# Side-chain recognition of a DUF7253 domain-containing protein by a minibinder

The target was a DUF7253 domain-containing protein, or possibly one domain of it: MARFYGIVGFGNTVEVRPGVMEDVIVEKPYYGDVLRPARSFEQGEKVISDVTASNRISVVADDYANENVFAIRFVEWKGVLWSVSNVEEQRPRLIFRLGEVYNGPRAPAPDSGDE

The starting design was a 94-residue minibinder: SSAKEEKKARRSLLKEFYAKAEKLGLEVEEYPEPKTLEAMYAFLYYLLPYIYYGPYEGEYNYKKSGLPYDKIGELLEEMLEKVRKEMEKQKKKQ

Modelled complex:
């Protein structure tokens, strides 16, 4: 069982000027675990169906994640941002089923005086 | 720079946590080291339920390991508060 650490991105629409709406992305770090694929399959079907949807990520959710679960845009895993195709709640955890590669907006980079 | 100050404070708090956790027999070395105070908070927050309930199916259950769970819980809450205070301090110095 692999340990998980990654950034979860939340998208909210904000009025930046009267009548002007923009998506604002909030990124927060979470720890959790990479879960095994669900069992219960027949021969060839399990091999084919597990290629893209087999990865599930469990995180311990804080209040922000629980309150903004509908706003989740992506989960960072293995250096890639993945869209989330499904979220299951098992308190204190949220379980993400990873979807396609996420190519949408990100939060602005934080100040990094080391660079 | 604020990033350098955060790194110094975070490393100090991490050293304190690991030293106290080691005395209690808590093994945390396999986790990715938190790179920000916010990540450190998330790390400590993750450990609270992990210690009591374990991770998802088939994972190690610390309750069965004979660890002093009350003292570990107290340590985690103490460290969460210290990290939270440091985050507030760093935010005000921006």
């Amino acid at each position: 069982m692999a340990r998980f650490y990654g950034i979860v991105g939340f998208g909210n629409t904000v009025e930046v000027r009267p009548g002007v709406m923009e998506d604002v992305i909030v990124e927060k770090p979470y720890y959790g675990d990479v879960l095994r694929p669900a069992r219960s399959f027949e021969q060839g079907e399990k091999v084919i169906s597990d290629v893209t949807a087999s990865n599930r990520i469990s995180v311990v959710a804080d209040d922000y994640a629980n309150e903004n679960v509908f706003a989740i845009r992506f989960v960072e895993w293995k250096g890639v941002l993945w869209s989330v195709s499904n979220v299951e709640e098992q308190r204190p955890r949220l379980i993400f089923r990873l979807g396609e590669v996420y190519n949408g907006p990100r939060a602005p980079a934080p100040d990094s005086g080391d660079e | 720079s604020s990033a350098k100050e955060e790194k110094k404070a975070r490393r100090s708090l991490l050293k304190e946590f690991y030293a106290k956790a080691e005395k209690l027999g808590l093994e945390v070395e396999e986790y990715p080291e938190p790179k920000t105070l916010e990540a450190m908070y998330a790390f400590l927050y993750y450990l609270l339920p992990y210690i009591y309930y374990g991770p998802y199916e088939g994972e190690y259950n610390y309750k069965k390991s004979g660890l002093p769970y009350d003292k570990i819980g107290e340590l985690l809450e103490e460290m969460l508060e210290k990290v939270r205070k440091e985050m507030e301090k760093q935010k005000k110095k921006q």

None of these binders was made or assayed; all structures and binding effects are predictions.

## The binder loop beside target Tyr31

Round 1 made the changes E33R and P34L in a binder loop, where Glu33 and Pro34 had only grazed target Tyr31. By the model, the variant was far less likely to bind than the starting design, which remained the parent sequence. It could not be placed reliably on the target. Such faint contacts hardly explained the loss, though reversing a charge and removing a rigid proline may have disturbed the loop.

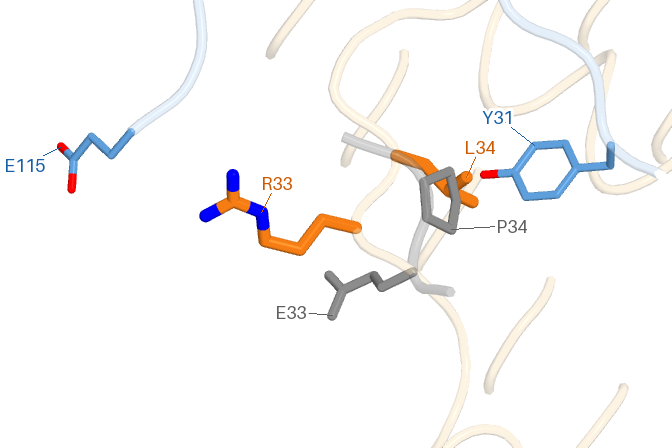
E33R and P34L near target Tyr31 and Glu115, with old side chains in gray, new ones in orange and target residues in blue. The close-ups each come from a single predicted structure, whose polar contacts are dashed; the discussion ignores those that don't recur across predictions.

Round 2 combined Y31W, E38Q and Y46K. Binder Tyr31 had hydrogen-bonded to target Arg3 and touched target Tyr31, while Glu38 formed a salt bridge with target Lys28. Binder Tyr46 had lain across target Tyr31, Gly32, Asp33 and Val60, hydrogen-bonding to Asp33. The model judged binding far less likely and gave no dependable complex. Losing an ion pair and a broad aromatic contact together was a plausible cause.

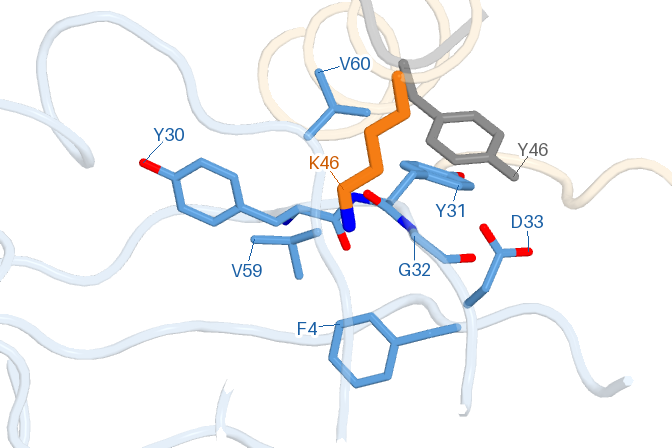
Y46K, with the variant laid onto the parent's pose, beside target Tyr31, Gly32, Asp33 and Val60.

## The second helix and the target's charged residues

Round 3 introduced P49T, Y50E, Y56P and E57A. In the binder, Pro49 had rested on target Val60 and Pro92, Tyr50 had hydrogen-bonded to target Arg3, Tyr56 had leaned on target Leu35, and Glu57 had no steady partner. This variant was far more likely to bind, by the model, and became the parent sequence.

Binder Thr49 kept the proline's contacts, Glu50 formed a salt bridge with target Arg3, and Pro56 reached target Arg93 as well as Leu35. Elsewhere, binder Glu30 settled against target Arg3, and Tyr45 lost touch with target Asp62. A carboxylate suits arginine in both charge and hydrogen-bond geometry, so the new pair probably helped, although no change was isolated.

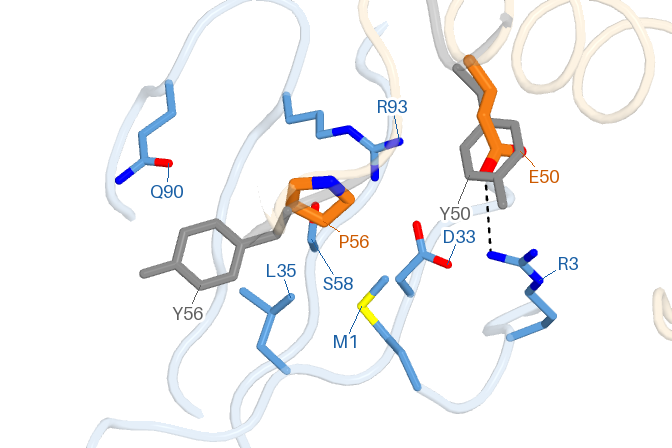
Y56P and Y50E among target residues including Arg3, Asp33, Leu35 and Arg93.

Round 4 tried E30Y, F43W, Y46M and Y53A. Binder Glu30 had paired with target Arg3, while the rings of Phe43, Tyr46 and Tyr53 covered target Tyr31, the strand through Asp33, and Pro92, respectively. Predicted binding became much less likely, and no trustworthy arrangement emerged. Altering so much aromatic surface while removing a salt bridge presumably spoiled the fit.

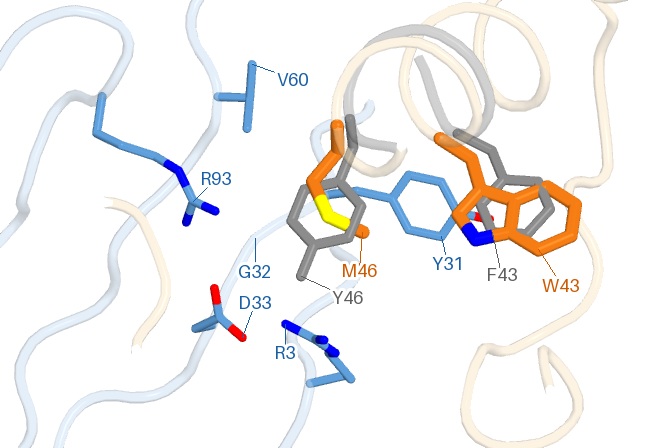
Y46M and F43W with target Arg3, Tyr31, Gly32, Asp33 and Val60.

In round 5 the changes were A3E, E38D and A42E. Binder Ala3 had brushed target Asp114, Glu38 had paired with target Lys28, and Ala42 had lightly met the target strand from Pro29 to Tyr31. The model rated the variant far less likely to bind and left its position uncertain. The shorter aspartate may have reached the lysine poorly, while the glutamates could have been repelled by the target aspartate or crowded against the strand.

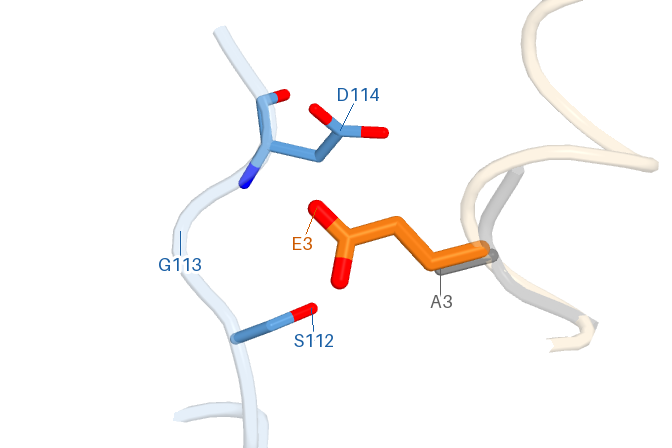
A3E, with the variant laid onto the parent's pose, near target Ser112, Gly113 and Asp114.

Round 6 brought E30K, P32I and E38K. The binder's glutamates had formed salt bridges with target Arg3 and Lys28, and its Pro32 had touched target Tyr5 while making a backbone hydrogen bond to target Tyr31. Binding was far less likely in the prediction, which offered no reliable complex. Charge repulsion was a natural suspect, since both new lysines would have faced positive side chains.

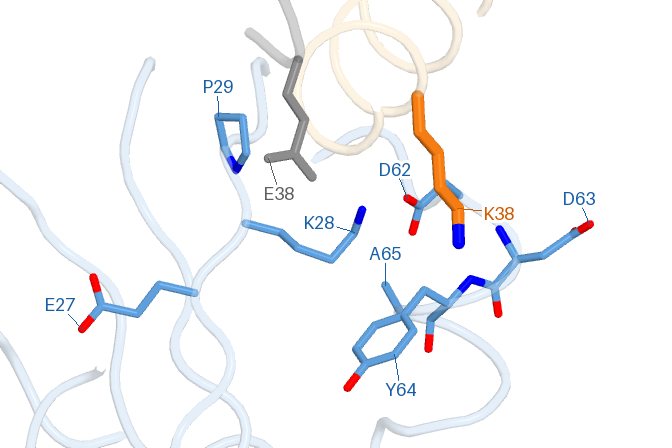
E38K, with the variant laid onto the parent's pose, near target Glu27, Lys28, Pro29 and Asp62.

Round 7 tested K7E, E50W and A57L. Of the binder residues replaced, only Glu50 had a steady target contact, its salt bridge with Arg3. By the model, this design was much less likely to bind. Binder Trp50 merely skimmed target Arg93, the other new residues found no lasting partner, and Glu30 no longer lay snugly against target Arg3. This suggested that position 50 contributed through charge pairing, which a large ring could not replace.

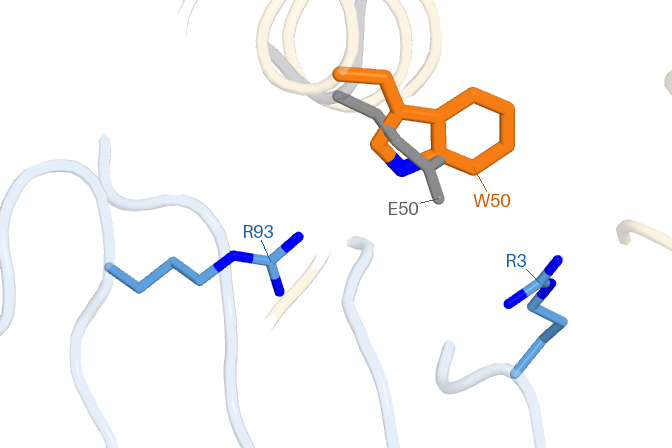
E50W with target Arg3 and Arg93.

Round 8 joined E33W, A42W and E50D. Binder Glu33 and Ala42 had made only glancing contact around target Tyr31, whereas Glu50 held target Arg3. The variant came out far less likely to bind, and the model could not settle on a placement. Tryptophan may have been too large for position 42, or aspartate too short at position 50 despite keeping the charge.

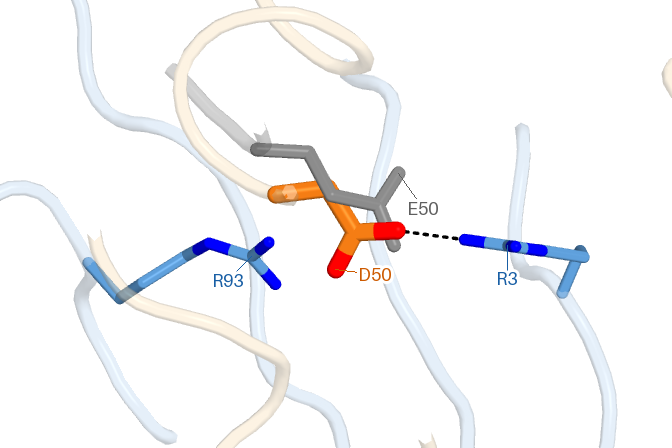
E50D with target Arg3 and Arg93.

Round 9 made E38W, T49Y and P55E. Binder Glu38 had engaged target Lys28 and Pro29, Thr49 had sat against target Val60 and Pro92, and Pro55 had just reached target Arg93. The modelled likelihood of binding fell steeply, leaving no credible structure to inspect. The lost salt bridge and the added bulk on the helix face were both possible causes.

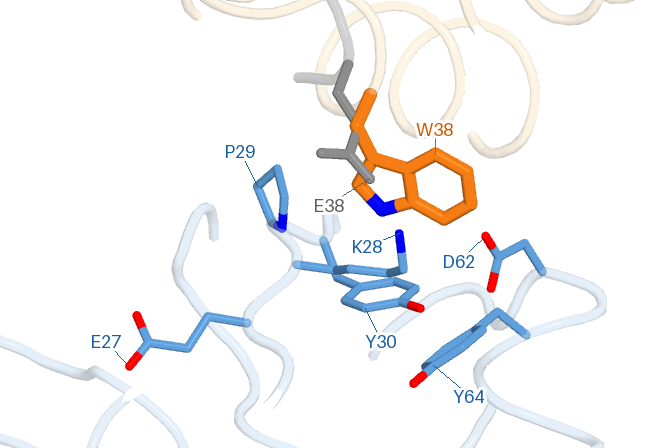
E38W near target Lys28, Pro29, Tyr30 and Asp62.

## Contacts over target Tyr5, Tyr31 and Val60

Round 10 paired E30Q with P32G. Binder Glu30 had been bridged to target Arg3, and Pro32 had engaged target Tyr5 and Tyr31. The model found the variant less likely to bind. Neither new residue kept a steady contact, although binder Glu29 took over the salt bridge and Ala42 settled onto target Tyr31. The neighbouring acid may have cushioned the loss, while glycine, flexible and without a side chain, probably held the loop poorly.

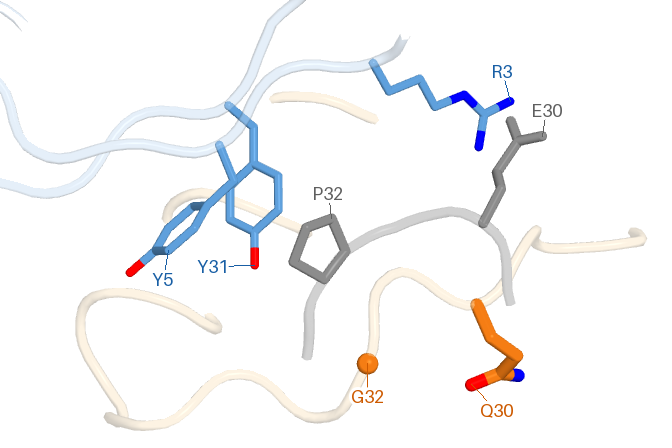
P32G and E30Q with target Arg3, Tyr5 and Tyr31.

Round 11 combined A42S, Y45H, Y46R and P55Q. Both binder tyrosines had touched target Val60, with Tyr46 also spanning target Tyr31 to Asp33, while Ala42 and Pro55 made only slight contacts. Binding was predicted to be far less likely, with no well-defined complex. Arginine might in principle have paired with target Asp33, but it was probably a poor substitute for a flat ring over the backbone exposed at target Gly32. The other changes may have contributed.

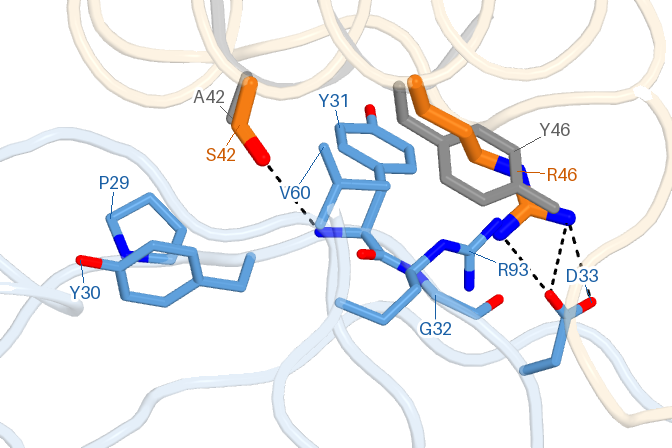
Y46R and A42S beside the target strand from Pro29 to Asp33 and target Val60.

Round 12 applied E30D, K35R, Y46Q and P55Y. Binder Glu30 had paired with target Arg3, Tyr46 had covered the strand around target Gly32, Pro55 had grazed target Arg93, and Lys35 had no regular partner. The result was far less likely to bind, according to the model, and its placement was unresolved. Glutamine can form hydrogen bonds but lacks tyrosine's broad face, which may have mattered alongside the shortened acid at position 30.

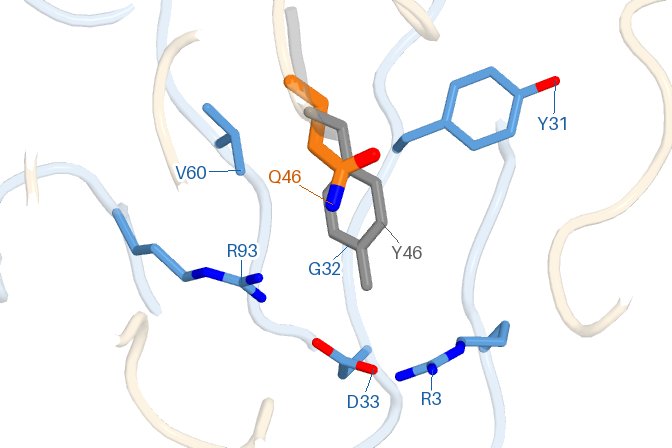
Y46Q with target Arg3, Tyr31, Gly32, Asp33 and Val60.

Round 13 introduced P34K and A42G, at binder positions that had both been in faint contact with target Tyr31. By the model, binding became less likely. Binder Lys34 now lay against target Tyr5, Tyr46 met target Arg3, and Ala57 made a backbone hydrogen bond to target Gln90, while Gly42 still brushed target Tyr31. However, binder Tyr31 released target Arg3, and Pro32 left target Tyr5. The new contacts apparently did not repay those displaced.

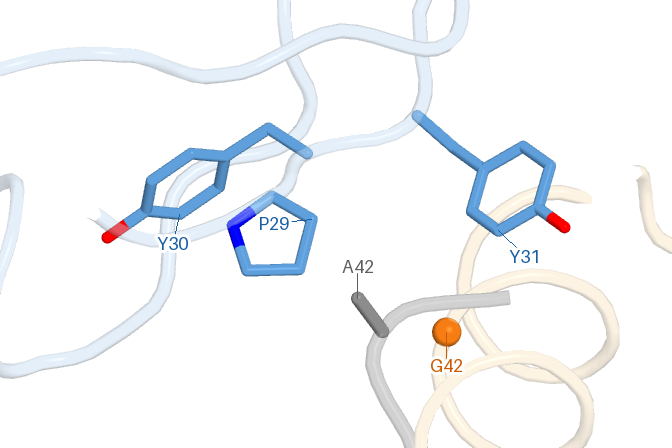
A42G opposite target Pro29, Tyr30 and Tyr31.

Round 14 made V28L and Y45K. Binder Val28 had no steady target contact, and Tyr45 had rested on target Val60. The model rated this design more likely to bind, so both changes entered the parent sequence. Binder Leu28 gained no partner, Lys45 lightly touched target Val60, Ala61 and Asp62, and Tyr46 added a hydrogen bond to target Arg3. Lysine may have suited the nearby aspartate, but no salt bridge appeared, and an indirect effect of the leucine was also possible.

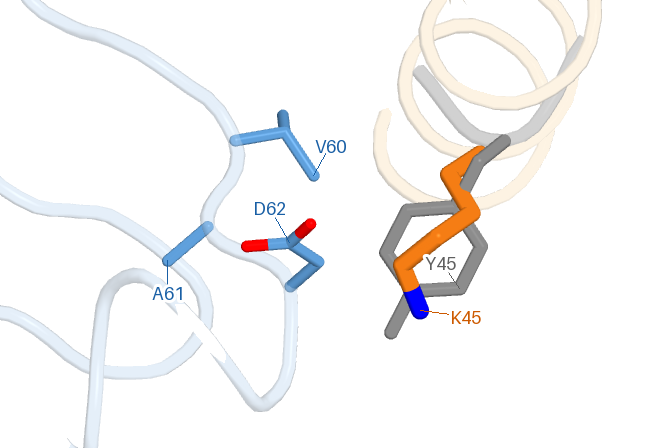
Y45K beside target Val60, Ala61 and Asp62.

Round 15 tried A3V, Y46W and T49N. Binder Tyr46 had hydrogen-bonded to target Arg3 and Asp33 while covering the strand, Thr49 had met target Val60 and Pro92, and Ala3 had no lasting contact. The variant was much less likely to bind in the model, which found no convincing placement. Tryptophan is aromatic but larger and lacks the hydroxyl, and asparagine lacks threonine's methyl group, so either could have upset the fit.

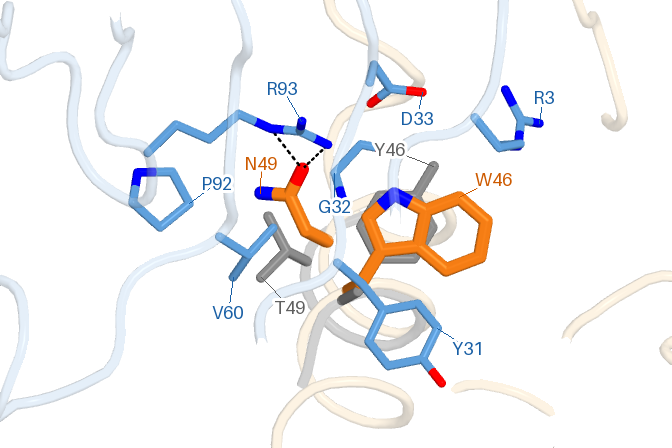
Y46W and T49N with target Arg3, Tyr31, Asp33, Val60 and Pro92.

In round 16 the changes were R10E, A39F and G58Y. Binder Ala39 had nestled against target Tyr5 and Pro29, while Arg10 and Gly58 had no consistent partners. The prediction made binding far less likely and yielded no reliable structure. A phenyl ring probably could not fit where a methyl group already met the target, though indirect effects of the other changes were not excluded.

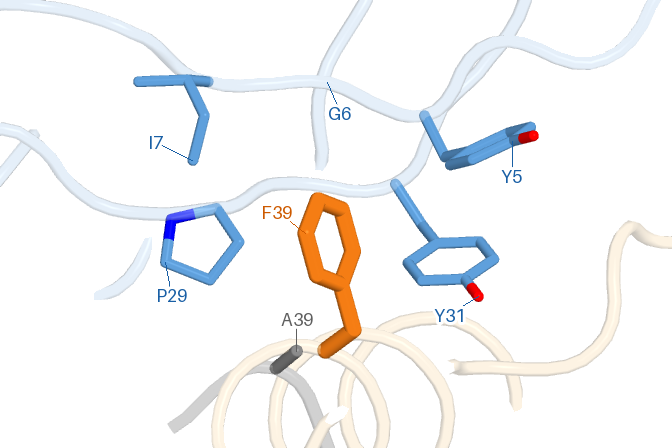
A39F near target Tyr5, Ile7, Pro29 and Tyr31.

Round 17 combined K7R, A39N and P56A. Binder Ala39 had fitted against target Tyr5 and Pro29, Pro56 had lain on target Leu35 and Arg93, and Lys7 had no steady contact. By the model, the variant was far less likely to bind, and its orientation was uncertain. A larger, polar residue may have been unwelcome between the target's rings, and removing the proline could have loosened the binder loop.

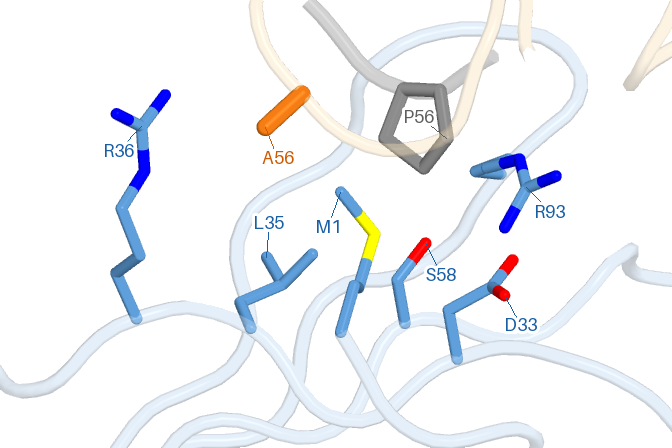
P56A among target Met1, Asp33, Leu35 and Arg93.

Round 18 took K7R with the reversal K45Y. Binder Lys7 had lacked a stable partner, and Lys45 had skirted target Val60 to Asp62. The model found this design about as likely to bind as the parent sequence, which was retained. Binder Tyr45 regained its contact with target Val60, and Arg7 made no steady one. Unless the changes offset each other, position 45 accepted either residue, hinting that V28L had mattered in round 14.

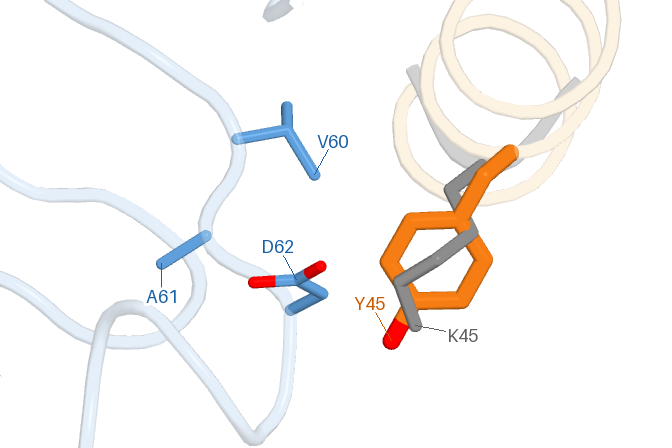
K45Y beside target Val60, Ala61 and Asp62.

Round 19 introduced Y18R, P32A and K64P. Binder Pro32 had touched target Tyr5 and made a backbone hydrogen bond to target Tyr31, while Tyr18 and Lys64 had no steady target contacts. Binding was more likely, by the model, and all three changes were kept. Binder Ala32 preserved both interactions, unlike the glycine of round 10, suggesting that a methyl group sufficed there. Neither Arg18 nor Pro64 steadily engaged the target, so the contacts at the changed positions did not explain the gain.

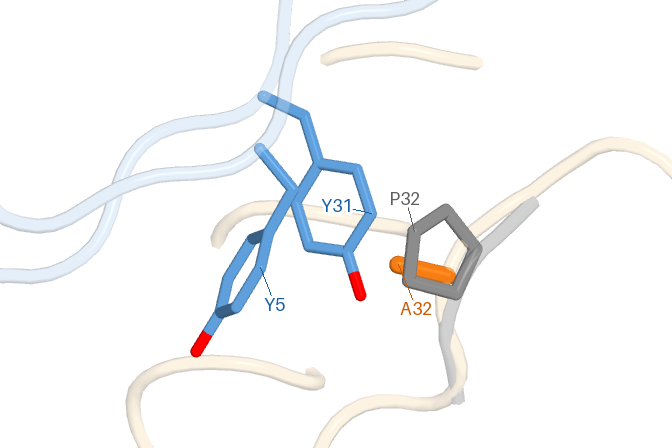
P32A with target Tyr5 and Tyr31.

## The interface as a whole

The best design came from round 19 and carried Y18R, V28L, P32A, Y45K, P49T, Y50E, Y56P, E57A and K64P. By the model, it was far more likely to bind than the starting design, and its interface was predicted with confidence.

Its sequence was: SSAKEEKKARRSLLKEFRAKAEKLGLELEEYAEPKTLEAMYAFLKYLLTEIYYGPPAGEYNYKPSGLPYDKIGELLEEMLEKVRKEMEKQKKKQ

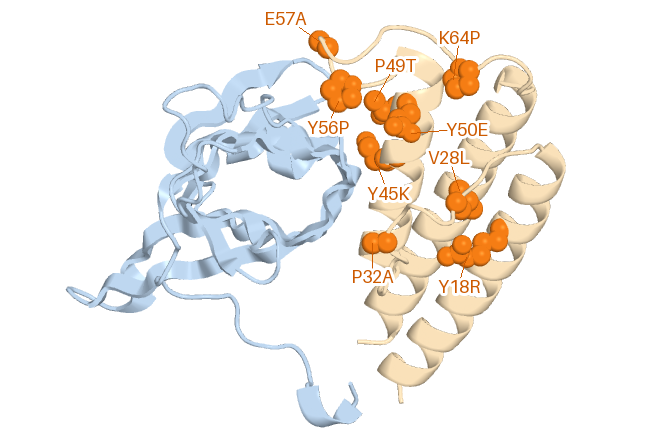
The whole final complex, with the target in pale blue, the binder in pale orange and side chains that differ from the start as orange spheres.

The predictions favored acids facing the target's basic residues: binder Glu30 and Glu50 at target Arg3, supported by a hydrogen bond from binder Tyr31, and binder Glu38 at target Lys28. Binder Glu50 kept its salt bridge despite lying near the like charge of target Asp33. They also favored tyrosine at binder position 46, covering target Tyr31 to Asp33 and Val60 and hydrogen-bonding to Arg3 and Asp33. The rings of binder Phe43 and Tyr53 flanked it, on target Tyr31 and Pro92.

Compact side chains were preferred where the chains came close: binder Ala32 and Ala39 at target Tyr5, Ala42 near target Tyr31, Thr49 at target Val60 and Pro92, and Pro56 at target Leu35 and Arg93. In the final model, binder Gly54 added a backbone hydrogen bond to target Arg93, and Glu59 lay against target Met1 and Leu35. Binder position 45 appeared to take lysine or tyrosine.

The predictions disfavored designs that neutralized, reversed or shortened the paired glutamates, replaced binder Tyr46, enlarged positions 39, 42 or 49, or put glycine at 32 or 42. Because every round changed several residues together, these preferences were inferred from patterns across the variants.